Interviewer: This site mixes exposed hydrophobic side chains with backbone groups and charges, so a binder must cover greasy surface without stranding polar atoms. The target is an SgcJ/EcaC family oxidoreductase, and the binder is a nanobody, numbered sequentially.

Target: MDLDSSIESIVSTIENGWNEKKGEKYAEAFTEDAEFISITGKYLSGKNEITEWHNDIFEGVYSNTMLKVTVERTRQITDEIASVDSHFEFLQKGGTYFAPGWVLSHAVLKNTNEGWKILQLNNTVPYEPSR

Starting binder: QVQLVESGGGLVQAGGSLRLSCAASESISSLFWMGWFRQAPGPEREFVATIIMGNGRTYYRNSVKGRFTISRDNAKNTVYLQMNNMKPEDTAVYYCAALKVDYSSKPDLKLYWGQGTQVTVSS

Predicted structure:
């Protein structure tokens, strides 16, 4: 599967996993040894921790939210490594934002026998100083 | 661990205004976000407004945008909800909420609630 088709599949997988509130489905976009840094700086190692963390937030503060992912940039670095920058929008039912609104997501992808998967994902709440 | 105490609820005529306050037991600048939710008779507590402590961004339920304003006073550890041009459908118990990051716990995102304050808008 080429990079663009894999990115579309990754986006669909993480949106569907979030919107169904299924951490296991969300984590299917990741390699088994993937690393994840949350918007609050929580470091998650491996698919199981990524699954469990997402299930926890789906049972709590994000249980009534939707995720929309918009790809901003892609870069194929080698035959086996690429990066993708995306906006993750956190929405209420009806399409209005829920805190933190949106984050900038930087993903490193690895080319696997099953197509490209997320090897590393870092999420950042953009800084906007009060003025 | 975070205690939140709401005040300022009451009875108001349609078109009127109220200001809610939420005092926190610790520095609000150390929280991720604070906000207001409301519950009318029925099972669901609905989002009203949030403010992100780190950058001051605010978010509103669409039906209150332009009428309600969330703000904060870090020195008083207090978040406010100014509610203008109120409508009968704004009638609810309003709850203050805070999201705290606590890396020593699982999950590391802890949601805290106040006890609620009644707001009633007469037609």
């Amino acid at each position: 599967m080429d990079l663009d088709s894999s990115i579309e599949s990754i986006v669909s997988t993480i949106e569907n996993g979030w919107n169904e509130k299924k951490g296991e489905k969300y984590a299917e976009a990741f390699t088994e040894d993937a690393e994840f840094i949350s918007i609050t700086g929580k470091y998650l190692s491996g698919k199981n921790e990524i699954t469990e963390w997402h299930n926890d937030i789906f049972e709590g503060v994000y249980s009534n939210t939707m995720l929309k992912v918009t790809v901003e940039r892609t870069r194929q670095i080698t035959d086996e490594i690429a990066s993708v920058d995306s906006h993750f929008e956190f929405l209420q039912k009806g399409g209005t934002y829920f805190a933190p609104g949106w984050v900038l997501s930087h993903a490193v992808l690895k080319n696997t026998n099953e197509g490209w998967k997320i090897l590393q994902l870092n999420n950042t709440v953009p800084y906007e100083p009060s003025r | 661990q975070v205690q939140l105490v709401e005040s300022g609820g009451g009875l108001v005529q349609a078109g009127g205004s109220l200001r809610l306050s939420c005092a926190a037991s610790e520095s609000i600048s150390s929280l991720f976000w604070m906000g207001w939710f409301r519950q009318a008779p029925g099972p669901e507590r609905e989002f009203v407004a949030t403010i992100i402590m780190g950058n001051g961004r605010t978010y509103y339920r669409n039906s209150v945008k332009g009428r309600f304003t969330i703000s904060r006073d870090n020195a008083k550890n207090t978040v406010y909800l100014q509610m203008n041009n109120m409508k009968p459908e704004d009638t609810a118990v309003y709850y203050c909420a805070a999201l705290k990051v606590d890396y020593s716990s699982k999950p590391d995102l802890k949601l805290y609630w106040g006890q609620g304050t009644q707001v009633t808008v007469s037609s």

Designer: Every structure and outcome here is computed, not measured. The binder's CDR3 lies near target Thr40, Lys42, Trp53 and Val61, while CDR2 and the framework meet the target loop around Pro100.

Interviewer: Is the binder worse after leucine 99 to arginine?

Designer: Yes, predicted far worse. Binder Leu99, in CDR3, rests against target Val61, and the mutant has no reliable placement. A charge probably suits that hydrophobic spot poorly.

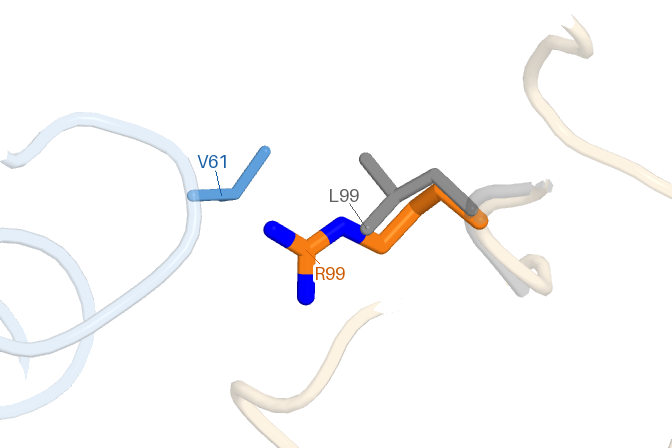
Leucine 99 to arginine on the earlier pose beside Val61, with old side chain gray, new orange and target blue. Dashes in these pictures mark polar contacts in a single prediction; the discussion ignores those that don't recur across predictions.

Interviewer: Would proline 107 to asparagine with leucine 111 to methionine make binding worse or better?

Designer: Better, in prediction, making this the running best. In CDR3, Asn107 keeps proline's contact with target Asp56 and adds Ile57, while Met111 stays on target Val61. Neither swap earns separate credit.

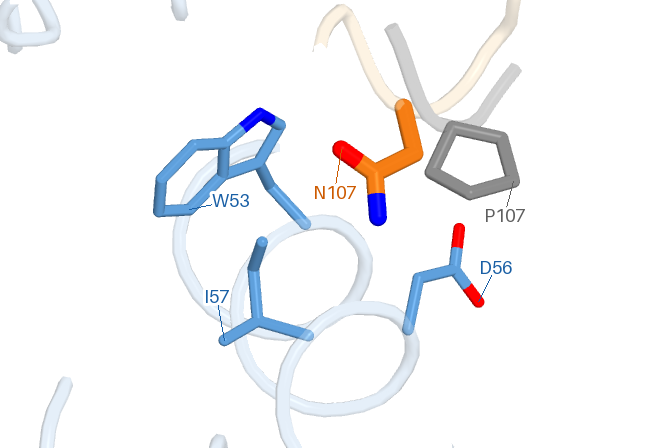
Proline 107 to asparagine, with target Trp53, Asp56 and Ile57.

Interviewer: Rate tyrosine 59 to glycine with serine 105 to tyrosine for affinity.

Designer: Negative, by prediction. Binder Tyr59, in CDR2, covers target Tyr97 and Ala99 through Gly101, hydrogen-bonding to Pro100's backbone. Glycine loses all that, and binder Tyr105 finds no lasting partner.

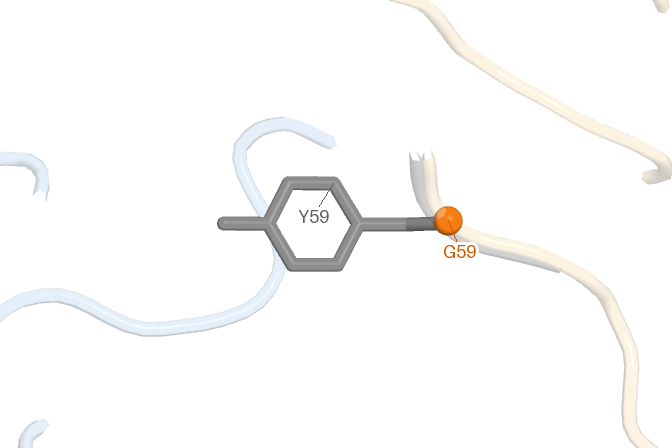
Tyrosine 59 to glycine, with the old binder laid onto the new pose.

Interviewer: True or false: tryptophan 33 to glycine, isoleucine 52 to leucine and lysine 106 to arginine together weaken binding.

Designer: True, predicted far weaker. Binder Arg106 gains a salt bridge to target Asp56, but Leu52 leaves target Pro100 and the pose shifts. Removing CDR1's large ring from target Val61, Phe98 and Ala99 plausibly hurts.

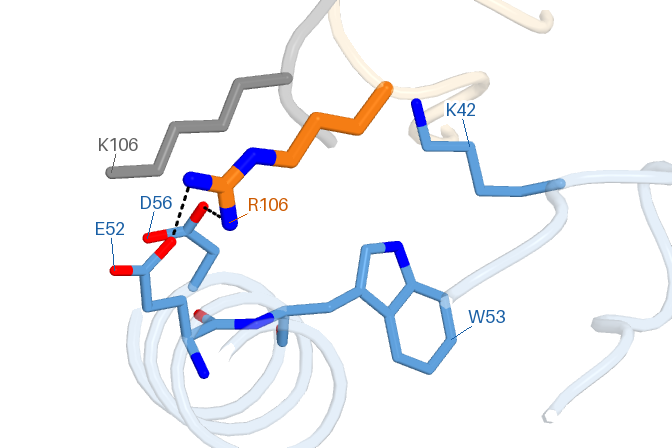
Lysine 106 to arginine, with target Lys42, Glu52, Trp53 and Asp56.

Interviewer: Is the mutant with tyrosine 103 to glycine and serine 105 to methionine better?

Designer: No, predicted comparable, so neither swap stays. Binder Tyr103's hydrogen bond to target Thr40's backbone disappears, perhaps offset by a backbone hydrogen bond from Met105 to target Lys42.

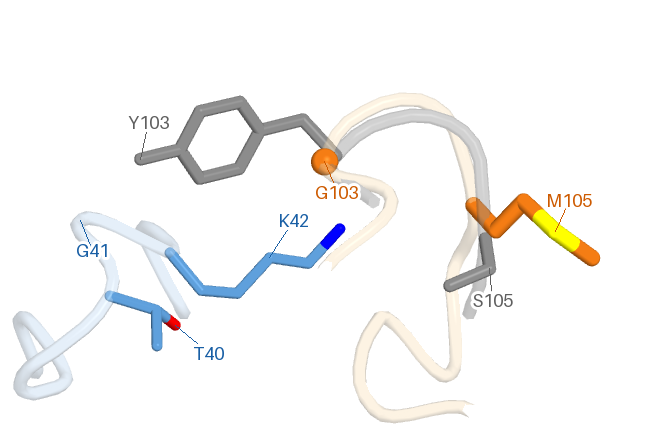
Tyrosine 103 to glycine and serine 105 to methionine, with target Thr40, Gly41 and Lys42.

Interviewer: Is binding worse after tyrosine 59 to valine and aspartate 108 to threonine?

Designer: No, predicted better, and both carry forward. Binder Val59 keeps only target Tyr97, and Thr108 loses aspartate's hydrogen bonds to target Ser38, Thr40 and Trp53. A shifted pose may compensate: framework Phe47 now meets target Tyr97 and Ala99 and makes a backbone hydrogen bond to Gln92.

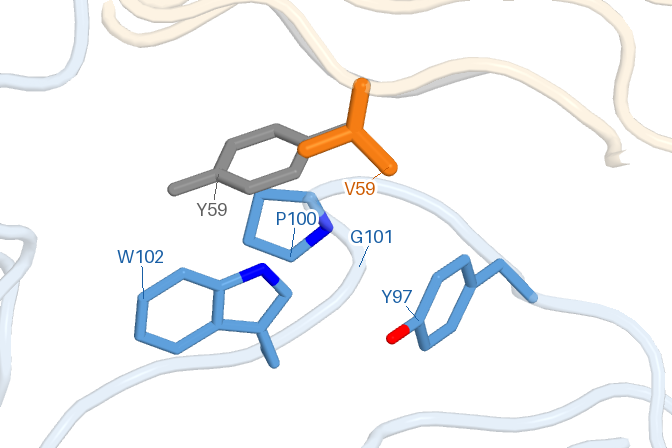
Tyrosine 59 to valine on the new pose, with target Tyr97, Pro100, Gly101 and Trp102.

Interviewer: Would arginine 57 to methionine, lysine 106 to asparagine and asparagine 107 to aspartate help or hurt?

Designer: Hurt greatly, with no convincing complex predicted. Methionine cannot replace the hydrogen bonds from CDR2's Arg57 to the target backbone at Pro100 and Trp102. The other swaps, near target Lys42, may contribute.

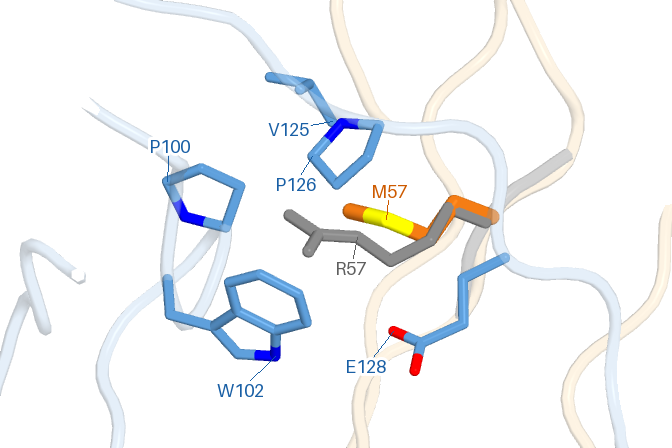
Arginine 57 to methionine on the earlier pose, with target Pro100, Trp102 and Glu128.

Interviewer: How do you rate threonine 50 to methionine with valine 101 to histidine?

Designer: Strongly negative in prediction, with no dependable pose. Binder Thr50 touches target Pro100, and binder Val101 touches target Thr40. Larger side chains may not fit.

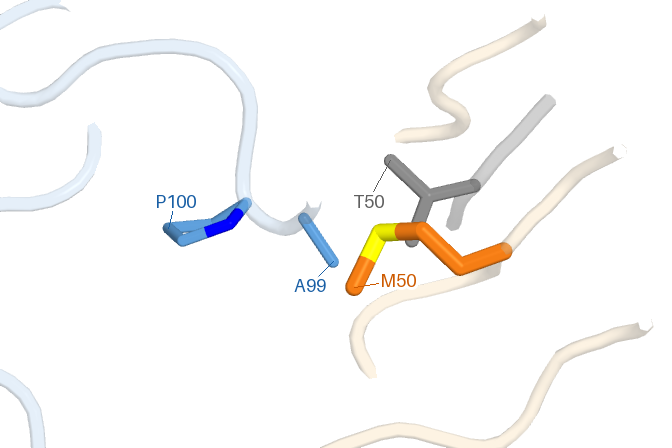
Threonine 50 to methionine, with target Ala99 and Pro100.

Interviewer: True or false: methionine 111 to leucine weakens binding.

Designer: False; it is predicted better and becomes the running best. Binder Met111 lies against target Val61 and Phe98, whereas the restored leucine only grazes Val61. The contacts don't explain the gain.

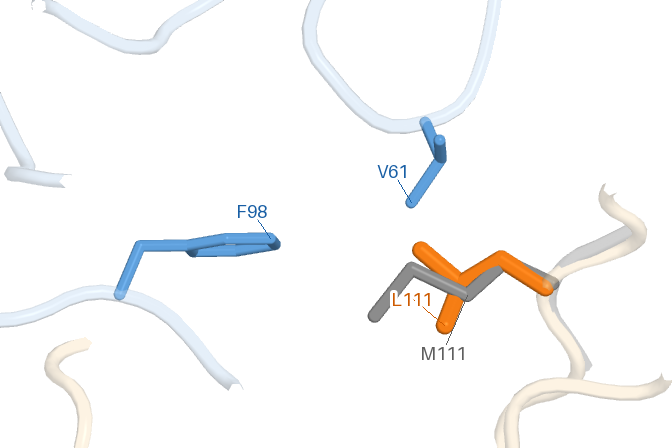
Methionine 111 to leucine, with target Val61 and Phe98.

Interviewer: Does threonine 50 to serine with isoleucine 52 to leucine give a better binder?

Designer: No, predicted worse. In CDR2, Ser50 keeps target Ala99 but loses Pro100, while Leu52 still meets target Val125. Both swaps remove branching near the backbone, which may loosen the fit.

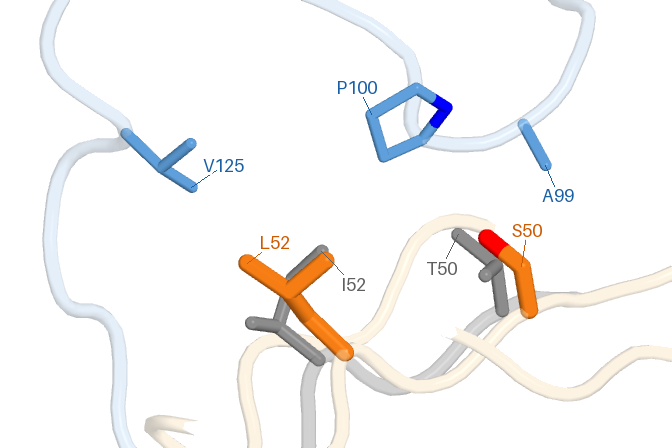
Threonine 50 to serine and isoleucine 52 to leucine, with target Ala99, Pro100 and Val125.

Interviewer: Is the binder worse after arginine 57 to serine and tyrosine 103 to asparagine?

Designer: Yes, predicted far worse, and its placement is uncertain. Both original residues hydrogen-bond to target backbone, Arg57 at Pro100 and Trp102, Tyr103 at Thr40. Shorter side chains may fail to reach.

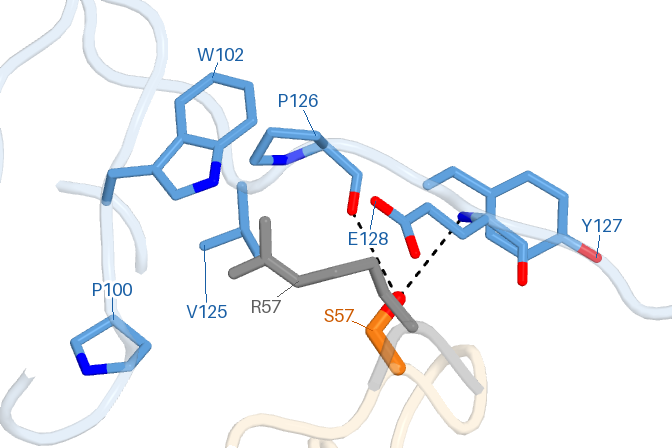
Arginine 57 to serine, with target Pro100, Trp102 and Glu128.

Interviewer: Would valine 59 to tyrosine with threonine 108 to aspartate be worse or better?

Designer: Far worse, as modelled. Binder Asp108 gains a salt bridge to target Lys42, but Tyr59 meets target Pro100 instead of Tyr97 and Gly101, and binder Phe32, Arg45 and Thr50 lose contacts. Those losses apparently outweigh the bridge.

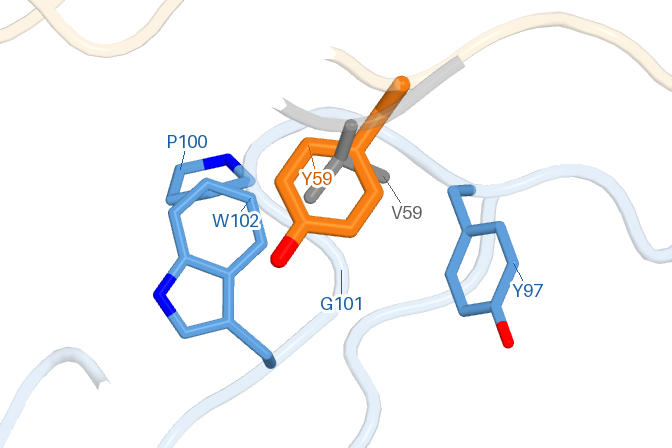
Valine 59 to tyrosine, with target Tyr97, Pro100, Gly101 and Trp102.

Interviewer: Rate tyrosine 103 to arginine, threonine 108 to aspartate and leucine 109 to glutamate together.

Designer: Positive for predicted affinity, giving a new running best. Binder Asp108 forms a salt bridge with target Lys42 and a hydrogen bond with Trp53. Binder Glu109 gives up target Ile57 and Val61 but hydrogen-bonds to Thr40. Binder Arg103 keeps the bond to target Thr40's backbone despite Lys42's like charge, which the acids may offset. Aspartate's return hints that tyrosine was the previous mutant's problem, without isolating it.

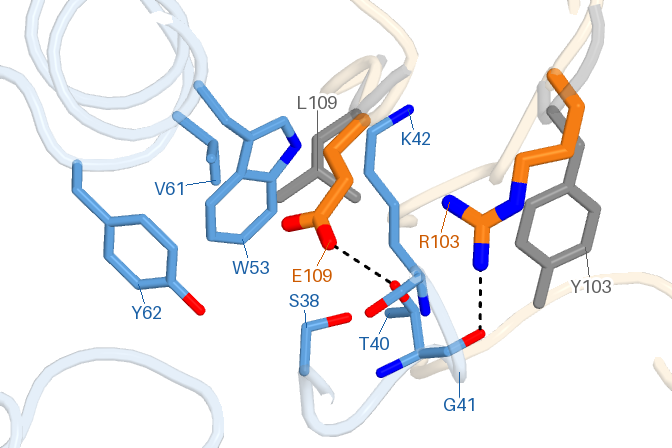
Leucine 109 to glutamate and tyrosine 103 to arginine, with target Thr40, Lys42 and Trp53.

Interviewer: True or false: tryptophan 33 to leucine with arginine 103 to asparagine falls short of the running best.

Designer: True, by a wide predicted margin, with no trustworthy pose. Binder Trp33 covers target Ala99, and Arg103 reaches target Thr40 and Lys42. Shrinking either could be responsible.

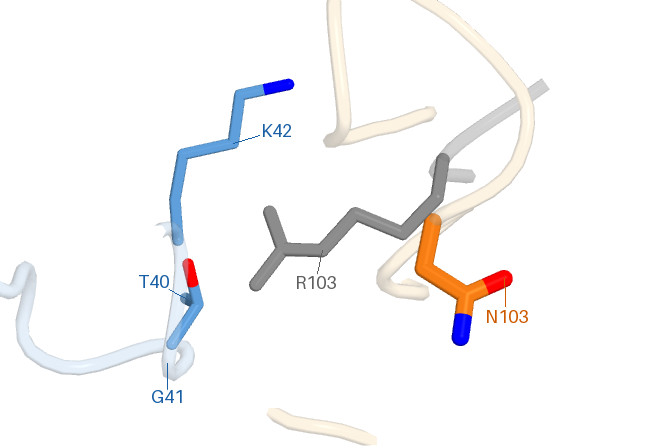
Arginine 103 to asparagine, with target Thr40, Gly41 and Lys42.

Interviewer: Is the mutant with asparagine 55 to leucine, arginine 103 to leucine and aspartate 108 to tyrosine better?

Designer: No, predicted far worse. The leucines lose hydrogen bonds to target backbone, Leu55 at Val125 and Pro126, Leu103 at Thr40. Binder Tyr108 touches target Lys42 and Trp53 without aspartate's polar bonds. Packing alone seems a poor substitute.

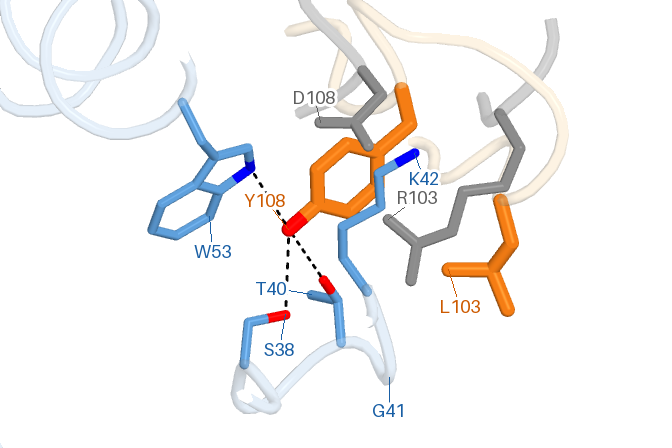
Aspartate 108 to tyrosine and arginine 103 to leucine, with target Thr40, Lys42 and Trp53.

Interviewer: Is binding worse after phenylalanine 32 to threonine, glycine 56 to asparagine and glutamate 109 to arginine?

Designer: Yes, predicted far worse, with no settled placement. Binder Phe32 covers target Ile39 and Thr40, Gly56 skims target Glu128, and Glu109 bonds to target Thr40. Losing the ring or adding positive charge near target Lys42 could each hurt.

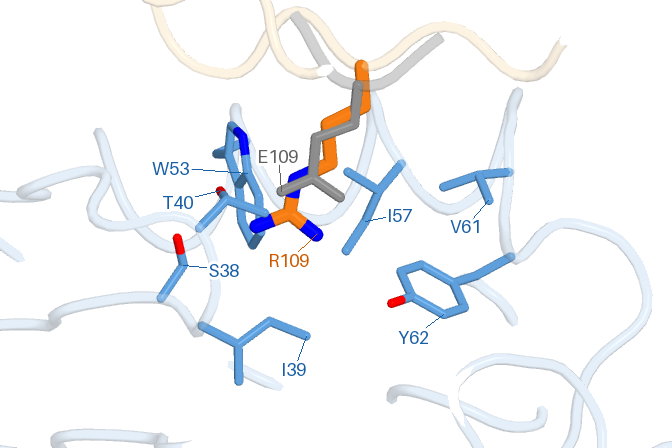
Glutamate 109 to arginine on the earlier pose, with target Thr40, Trp53, Ile57 and Val61.

Interviewer: Would glycine 56 to proline with threonine 58 to valine be worse or better?

Designer: Worse, in prediction. Both originals only brush target Glu128. Binder Pro56 gains target Tyr127 and Pro129, but Val58 holds nothing, and binder Ile52's packing and Asn55's hydrogen bond at target Val125 disappear. Proline may distort CDR2.

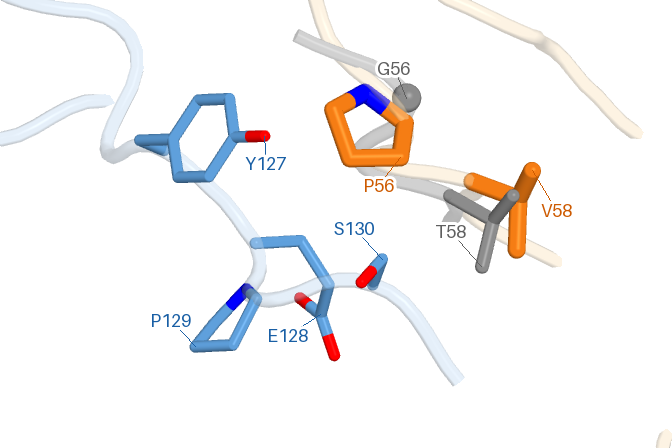
Glycine 56 to proline and threonine 58 to valine, with target Tyr127 through Ser130.

Interviewer: Which design is best overall?

Designer: The one carrying tyrosine 59 to valine, tyrosine 103 to arginine, proline 107 to asparagine and leucine 109 to glutamate. It is predicted to bind far better than the start, with a confidently modelled interface.

Its sequence: QVQLVESGGGLVQAGGSLRLSCAASESISSLFWMGWFRQAPGPEREFVATIIMGNGRTVYRNSVKGRFTISRDNAKNTVYLQMNNMKPEDTAVYYCAALKVDRSSKNDEKLYWGQGTQVTVSS

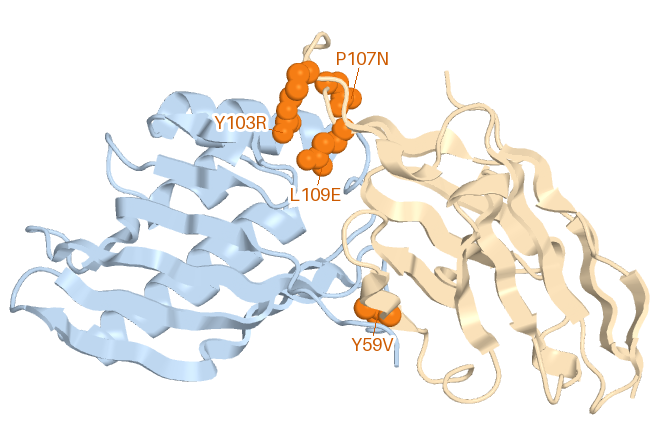
The whole complex, target pale blue and binder pale orange, with changed side chains as orange spheres.

Interviewer: What does this target want from a binder?

Designer: The predictions favor hydrophobic cover: binder Phe32 on target Ile39, binder Leu99 and Leu111 on target Val61, and binder Trp33, Phe37, Phe47 and compact Thr50 and Val59 along target Tyr97 through Gly101. They also favor hydrogen bonds to target backbone from binder Asn55, Arg57 and Arg103, with acidic Asp108 and Glu109 facing target Thr40, Lys42 and Trp53.

In the binder, they disfavor arginine at 99, smaller residues at 32 and 33, replacing Arg57 or Gly56, and trading polar bonds for bulk. Most of these preferences are inferred from grouped swaps, so they are firmer for combinations than for single positions.